# Shaping a minibinder to an archaeal aspartic protease

The target was a clan AA aspartic protease from Archaea, possibly a single domain of the full protein. Its binding site spanned several strands, a helix and neighbouring loops, with hydrophobic patches flanked by arginines.

Target sequence: MGHIYVEALLGDPRRRRVRPVRLLADTGATYLSLPPDLAEELSLRVEGEVELPLADGRAVRAGMALAWLEVSGRGTVVQAAIFDVDEPLLGVMALEALGLAVDPATGELRPTRGFLARA

Starting binder, 70 residues: DIDEIERIIAQFLGDRELREFIRALRRLRRHNPDQYDIFRDQLRENRDDEDLIARFIRNFFRFLRVIFRQ

Folding the sequences together gives this model.
Amino acid sequence: MGHIYVEALLGDPRRRRVRPVRLLADTGATYLSLPPDLAEELSLRVEGEVELPLADGRAVRAGMALAWLEVSGRGTVVQAAIFDVDEPLLGVMALEALGLAVDPATGELRPTRGFLARA
Amino acid sequence: DIDEIERIIAQFLGDRELREFIRALRRLRRHNPDQYDIFRDQLRENRDDEDLIARFIRNFFRFLRVIFRQ
């Protein structure tokens, strides 16, 4: 009941490789978090590392890459953390990049309004 | 052109943050021109969606602070 999966298109930043994926929405994760084999399949280029605290108190070194993320026809380039995660996670920064939030009452994703949404 | 990019970003950041971001972007262009080109192209592609571009700019700024420890 508490797990929310999001259907998305995930790819490299130039969209040369794009595939549908299911992402677990996880507000405890900072970044879009991808296992290494998925990142390799999408030809993501790792261009740095970051140390990430995990929700269980562990810390991991994650590769950092840029990726294309598209949800409900709205897409942008986001940062992805690449490490041995059990399944792909849709973290807080990726949600914010797409203007999405988890509704605390229903546990569903919903759009947020931007403060700079005018011409 | 970085001057064009600066004009776009200035709509979303104050003067201090803008100077910091532009300095970080120049550093990115020197050290990783492919990532700089990705940022530039995303700004141009999304320029008609003010909400999306504002979020993209702020998230990318946070990313630059992480990789350059600013």
């Amino acid at each position: 009941m508490g797990h929310i999966y999001v259907e998305a298109l995930l790819g490299d930043p130039r969209r040369r490789r794009v595939r549908p994926v299911r992402l677990l929405a996880d507000t405890g994760a900072t970044y879009l978090s991808l296992p290494p084999d998925l990142a390799e399949e999408l030809s993501l280029r790792v261009e740095g590392e970051v140390e990430l605290p995990l929700a269980d108190g562990r810390a991991v070194r994650a590769g950092m890459a840029l990726a294309w993320l598209e949800v409900s026809g709205r897409g942008t380039v986001v940062q992805a953390a690449i490490f041995d995660v059990d399944e792909p996670l849709l973290g807080v920064m990726a949600l914010e990049a797409l203007g999405l939030a988890v509704d605390p009452a229903t546990g569903e994703l919903r759009p947020t309004r931007g403060f700079l949404a005018r011409a | 052109d970085i001057d064009e990019i600066e004009r776009i970003i200035a709509q979303f950041l104050g003067d201090r943050e803008l100077r910091e971001f532009i300095r970080a972007l120049r550093r990115l262009r020197r050290h990783n021109p492919d990532q700089y080109d990705i940022f530039r192209d995303q700004l141009r592609e999304n320029r008609d969606d003010e909400d999306l571009i504002a979020r993209f700019i702020r998230n990318f700024f946070r990313f630059l602070r992480v990789i350059f420890r600013q």

Helices 3 and 4 of the binder supplied most of the contacts. All structures and effects on binding were computed, and none was measured. Each step made substitutions in the running best and was compared with it.

## Helix 4 and the target strands

Step 1 made Q11R/R62S. Q11, in helix 1, had no lasting contact, while R62, in helix 4, rested on target M93. In silico, the pair looked like a binding upgrade and became the running best. S62 hydrogen-bonded to target Q79, and R11 stayed clear. A short polar side chain may have suited position 62, although neither substitution was tested alone.

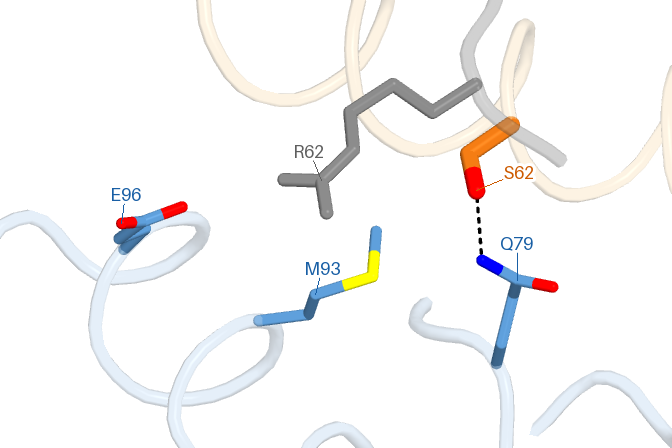
R62S beside target Q79, M93 and E96, with the old side chain gray, the new one orange and target residues blue. These views use one predicted model apiece and draw its polar contacts as dashes; the discussion ignores those that don't recur across predictions.

Step 2 tried Q42L/V66P. Q42, in helix 3, lay against target V77, and V66, in helix 4, against target M64. The variant plausibly bound much worse. L42 kept its contact, but P66 had none, perhaps because proline disrupts helical hydrogen bonding.

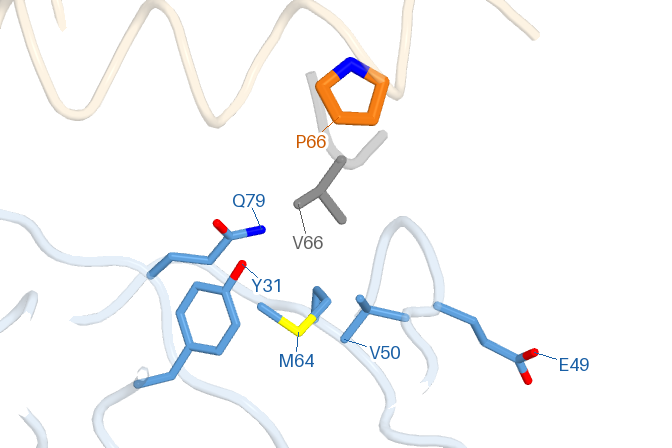
V66P near target Y31, M64 and Q79.

Step 3 combined N46R/F60Y/V66A. N46, in helix 3, had no steady partner; F60 and V66 touched target L66 and M64, respectively. This was a large predicted downgrade. R46 hydrogen-bonded to target G75 and T76, and Y60 kept its contact, but A66 only grazed the surface. Lost hydrophobic bulk at 66 may have contributed.

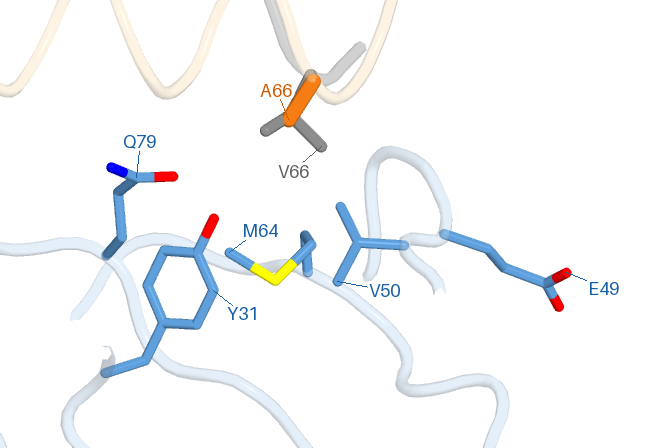
V66A near target E49, V50, M64 and Q79.

Step 4 made D37E/I67V. D37, in helix 3, brushed target R14, and I67, ending helix 4, leaned on target E47. The modelled complex seemed just as tightly bound, so the running best stood. V67 kept the contact, and the longer E37 formed a salt bridge with target R14, possibly too exposed to add much.

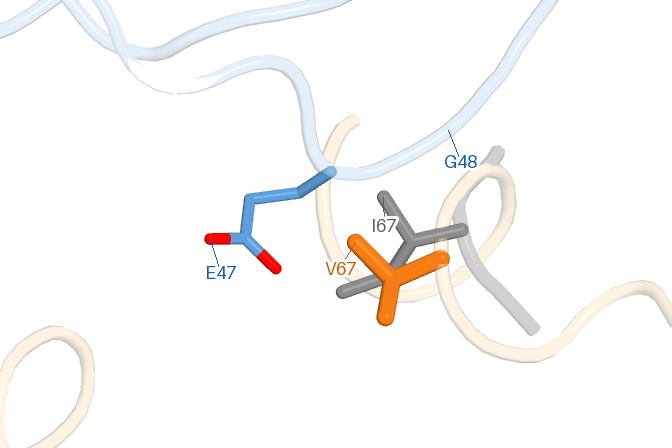
I67V beside target E47 and G48.

Step 5 introduced Q42K/F56R. Q42 touched target V77, while F56, in helix 4, skimmed target T76 and V77. Predicted affinity fell sharply. No reliable binding arrangement emerged; two new positive charges probably suited neither the valine nor the nearby arginines.

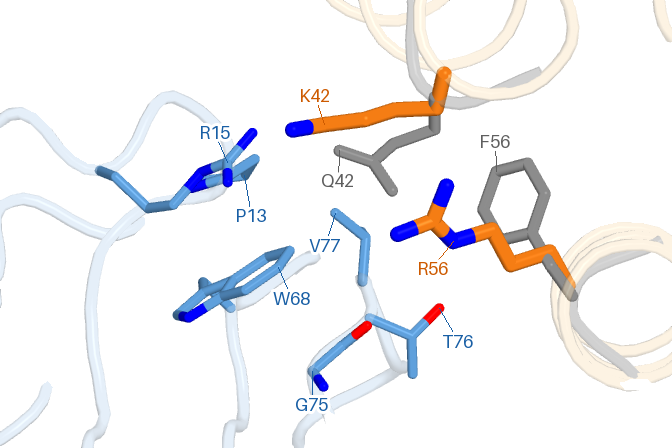
Q42K/F56R overlaid on the earlier pose, near target R15, T76 and V77.

## Helix 1 and the target's helical patch

Step 6 made I2M/G14S, in helix 1 and the following loop, where neither residue engaged the target. The computed verdict was unaffected binding, and the pair was set aside. Both replacements also stayed off the interface.

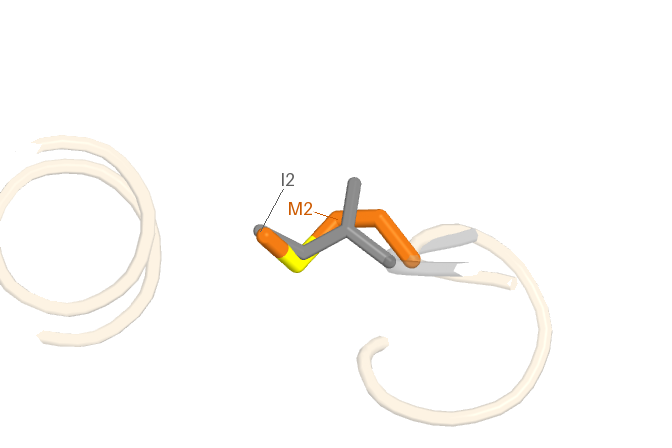
I2M, with no target residue near enough to draw.

Step 7 tried D34W/N59V. D34, in helix 3, formed a salt bridge with target R45; N59, in helix 4, hydrogen-bonded to the backbone of target Q79 and M93. In silico this looked like a wash, and it was not kept. W34 lay against target P13 and R45, and V59 against target M93, E96 and A97. New packing may have offset the lost polar bonds.

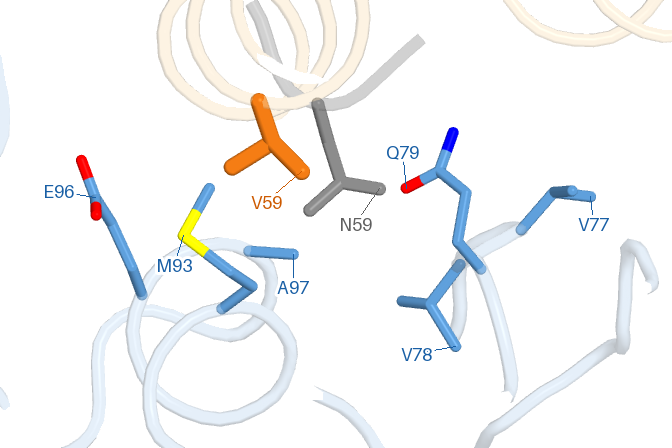
N59V near target Q79, M93, E96 and A97.

Step 8 made R55Q/S62Q. R55, in helix 4, hydrogen-bonded to target T112 and the E96 backbone and covered target A97 and G99, despite lying near the like-charged target R74. S62 bonded to target Q79. The variant plausibly bound far worse. Q55 merely rested on target E96 and A97, and Q62 on target M93. Losing the hydrogen bonds at both positions was a likely cost.

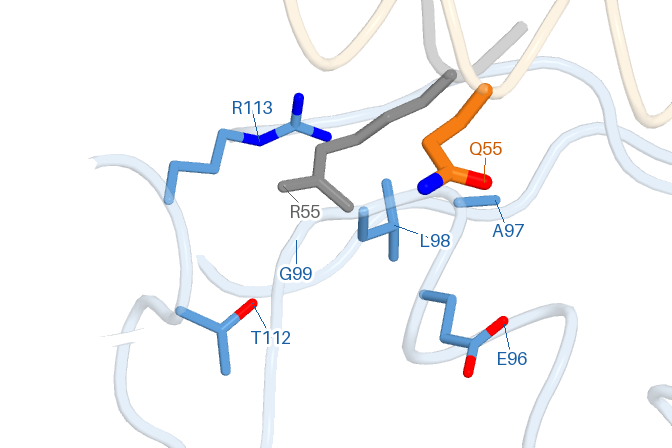
R55Q near target E96, A97, G99 and T112.

## Helix 4 and its neighbouring contacts

Step 9 paired V66I/I67V, whose original residues touched target M64 and E47, respectively. The change was predicted to be neutral and was not adopted. I66 reached target G48 and V50 as well as M64, and V67 held its contact, but the broader packing brought no evident benefit.

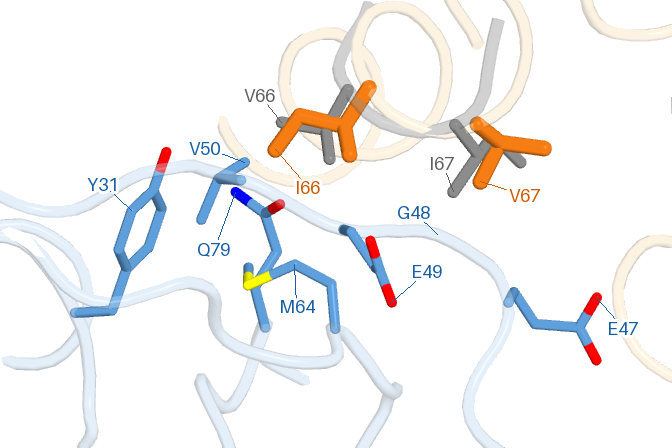
V66I/I67V near target E47, G48, V50 and M64.

Step 10 tried D49S/S62Y. D49, in the loop before helix 4, barely reached target R74, and S62 bonded to target Q79. The modelled complex seemed much more loosely bound. S49 had no partner, and Y62 lay on target M93. Losing serine's hydrogen bond may have mattered, as may removing a negative charge near the arginine.

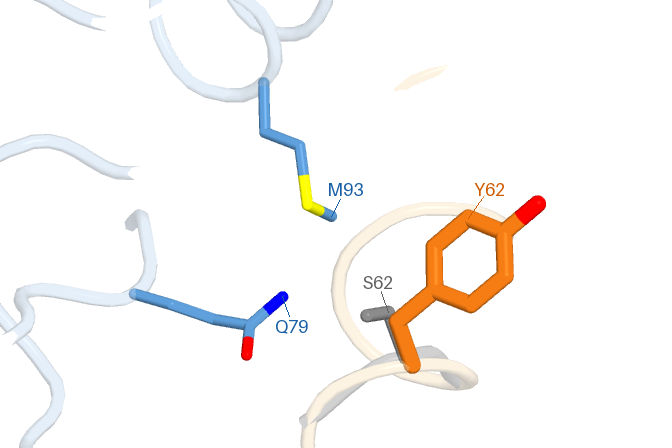
S62Y beside target Q79 and M93.

Step 11 combined L52Q/F56V/S62R, all in helix 4. L52 rested on target R74, F56 skimmed target T76 and V77, and S62 bonded to target Q79. Predicted affinity was greatly reduced. Q52 bonded to target T76, V56 scarcely touched it, and R62 met target M93 and formed a salt bridge with target E96. However, binder D51 lost its salt bridge and R55 both hydrogen bonds, suggesting that smaller or more polar residues had unsettled the helix's seating.

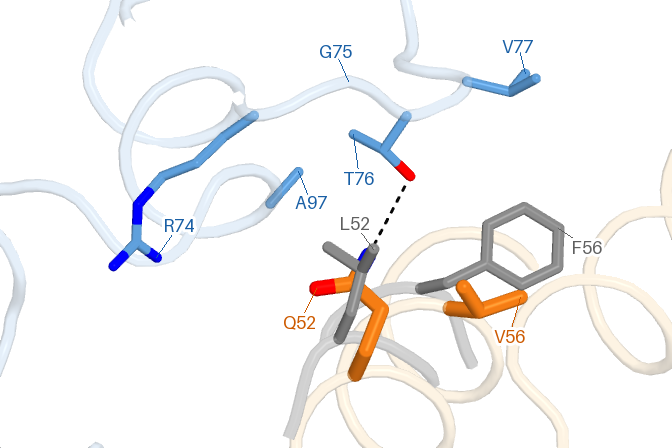
L52Q/F56V near target R74, T76 and V77.

Step 12 made E45T/F60L/I67Y. E45, in helix 3, formed a salt bridge with target R15, while F60 and I67 touched target L66 and E47, respectively. The computed result was much poorer binding. None of the replacements held a steady contact, and binder F63 left target L66, so the damage was probably shared.

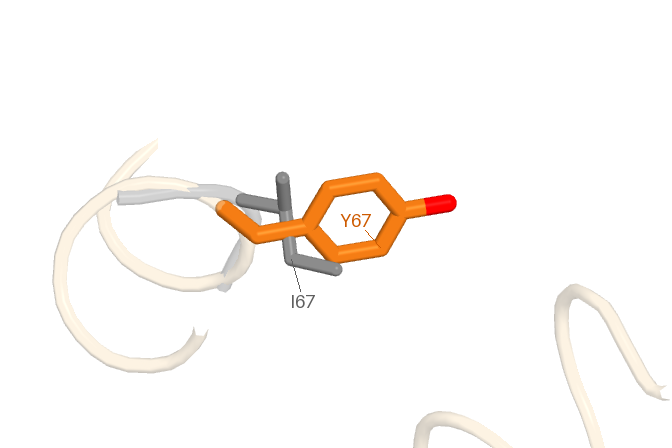
I67Y with the earlier binder overlaid on the new pose and no target residue near enough to draw.

Step 13 introduced I9V/N59D/V66I. I9, in helix 1, had no target partner, N59 bonded to the backbone of target Q79 and M93, and V66 touched target M64. In silico this looked like an upgrade, and it became the running best. V9 stayed clear, D59 hydrogen-bonded to both the backbone and side chain of target Q79, and I66 packed against target Y31 and M64. The backbone of binder F63 also bonded to target Q79. This denser network plausibly helped, but no substitution was isolated.

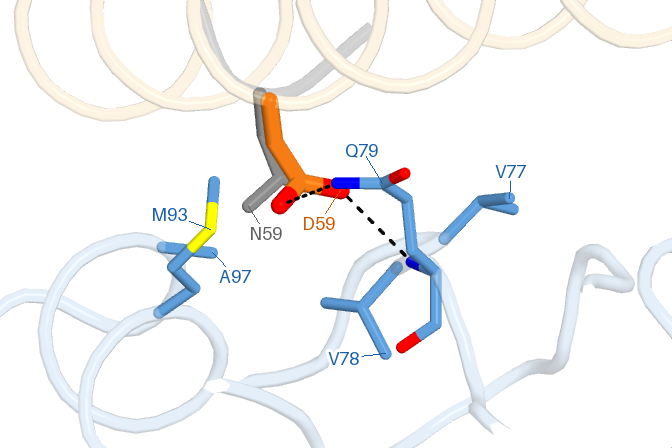
N59D near target V78, Q79 and M93.

## Helix 3 and the interface rim

Step 14 tried D37E/Q42T/A54G. D37 brushed target R14, Q42 touched target V77, and A54, in helix 4, had no partner. The variant plausibly bound about the same and was not retained. T42 preserved its contact, G54 made none, and E37 again bridged to target R14 without evident gain.

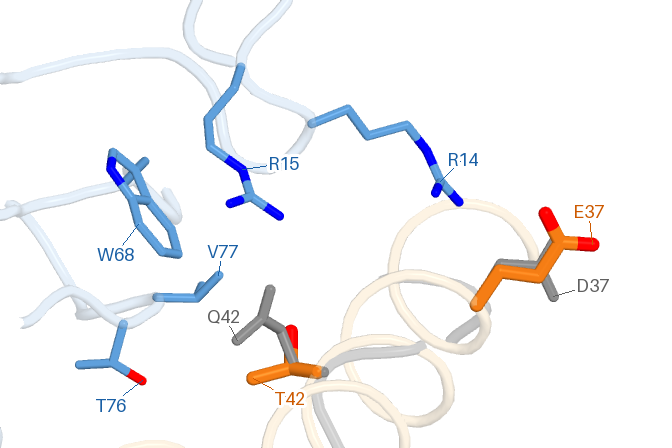
D37E/Q42T near target R14, R15 and V77.

Step 15 made I8T/N46Q/I67V. Of the original residues, only I67 steadily touched the target, at E47. The set was predicted to be neutral and was dropped. V67 kept that contact, and T8, in helix 1, made none. Q46 bonded to target T76, perhaps offsetting binder I38's lost contact with target V77.

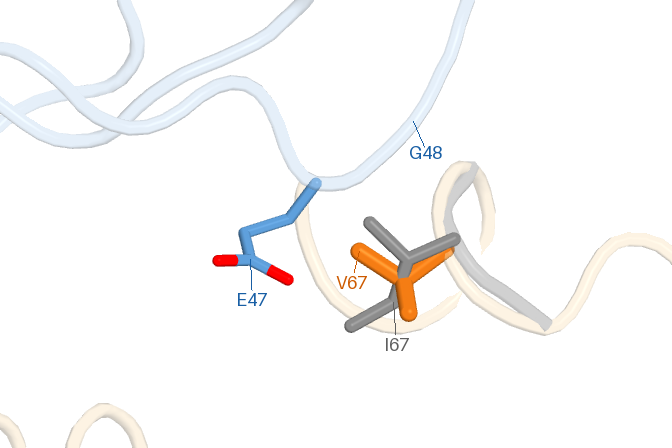
I67V next to target E47 and G48.

Step 16 combined L28A/H31E, in helix 2, with N46Q; none of these positions had a lasting contact. The modelled complex seemed equally tight, leaving the running best unchanged. The helix 2 replacements stayed off the target, and the same exchange of contacts accompanied Q46.

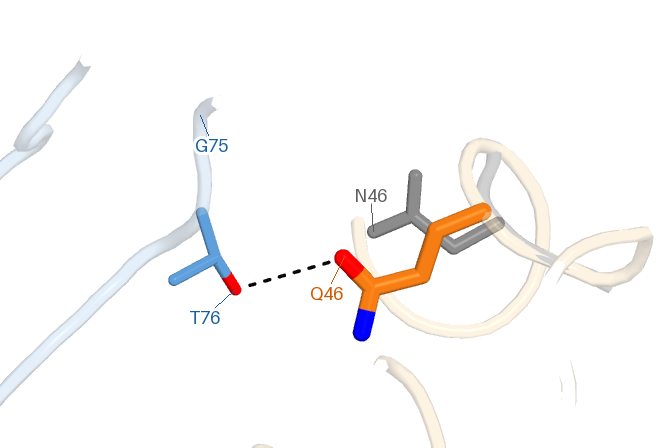
N46Q beside target G75 and T76.

## The binding faces of helices 3 and 4

Step 17 tried R55K/F63M. R55 bonded to target E96 and T112, while F63, in helix 4, contacted target E47, A65, L66 and Q79. Predicted affinity dropped steeply. The binder had no dependable placement. Lysine keeps the charge but lacks arginine's spread of hydrogen-bond donors, and methionine lacks a flat ring; either loss could have mattered.

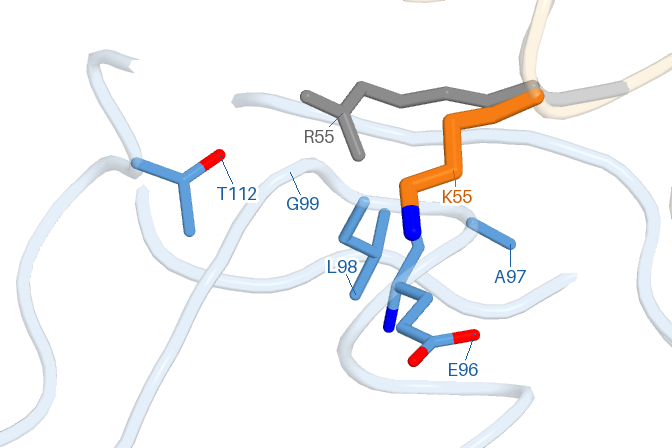
R55K overlaid on the earlier pose, near target E96, A97, G99 and T112.

Step 18 made E45Y/L52Y, replacing the salt bridge to target R15 and the packing against target R74. The computed outcome was far poorer binding. Y45 found no partner, while Y52 packed against and bonded to target T76. Binder D51 lost its salt bridge and R55 its bond to target T112, suggesting that the new ring had disturbed its neighbours.

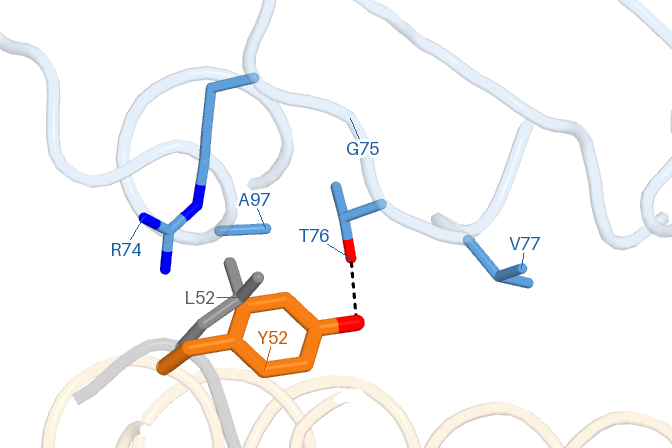
L52Y near target R74, T76 and V77.

Step 19 tried I38T/I66L. I38, in helix 3, nestled against target P13, R14 and V77, and I66 against target Y31 and M64. In silico this looked like a severe downgrade. No trustworthy arrangement was found. Threonine's polarity or leucine's different branching may have spoiled a hydrophobic fit.

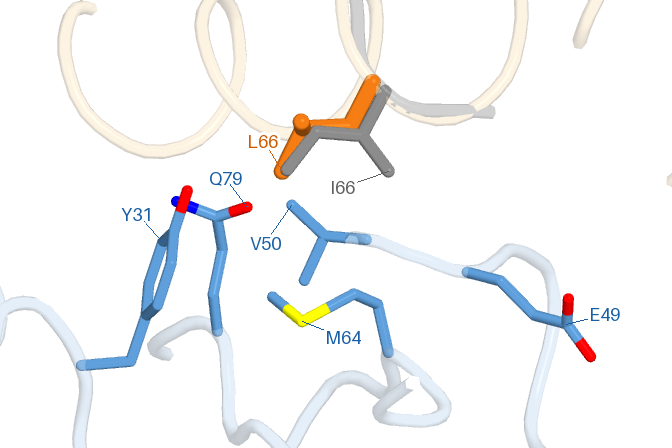
I66L overlaid on the earlier pose, near target Y31, V50 and M64.

## The interface as a whole

The best design came from step 13. It carried I9V/Q11R/N59D/R62S/V66I and was predicted to bind far better than the start, with a confidently modelled interface.

Final binder: DIDEIERIVARFLGDRELREFIRALRRLRRHNPDQYDIFRDQLRENRDDEDLIARFIRDFFSFLRIIFRQ

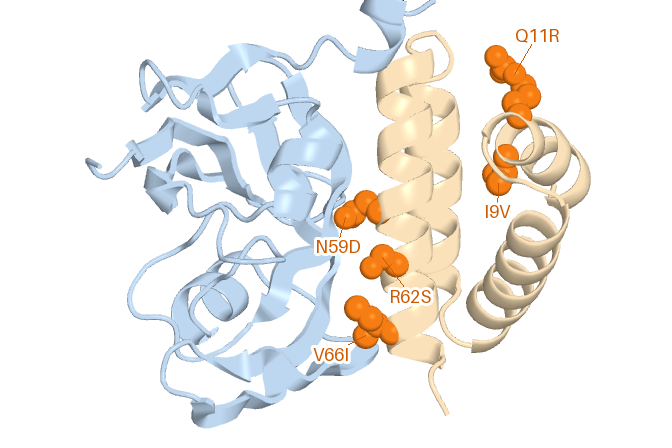
The final complex, with the target pale blue, the binder pale orange and side chains that differ from the start as orange spheres.

Because substitutions came in groups, preferences at single positions remained inferences. The predictions favored compact polar residues, binder D59 and S62, around target Q79, and arginine at binder 55 to reach target E96 and T112. They favored hydrophobic packing from binder I38, L52, F56, F60 and F63, with isoleucine or valine at 66 and 67. Acidic binder residues 41, 45, 49 and 51 complemented target R14, R15 and R74.

The predictions argued against larger residues at binder 62, proline or alanine at 66, positive charges at 42 and 56 together, and combinations that replaced E45, R55 or the main hydrophobic residues. Extra polar contacts from binder 37 or 46 brought no predicted gain.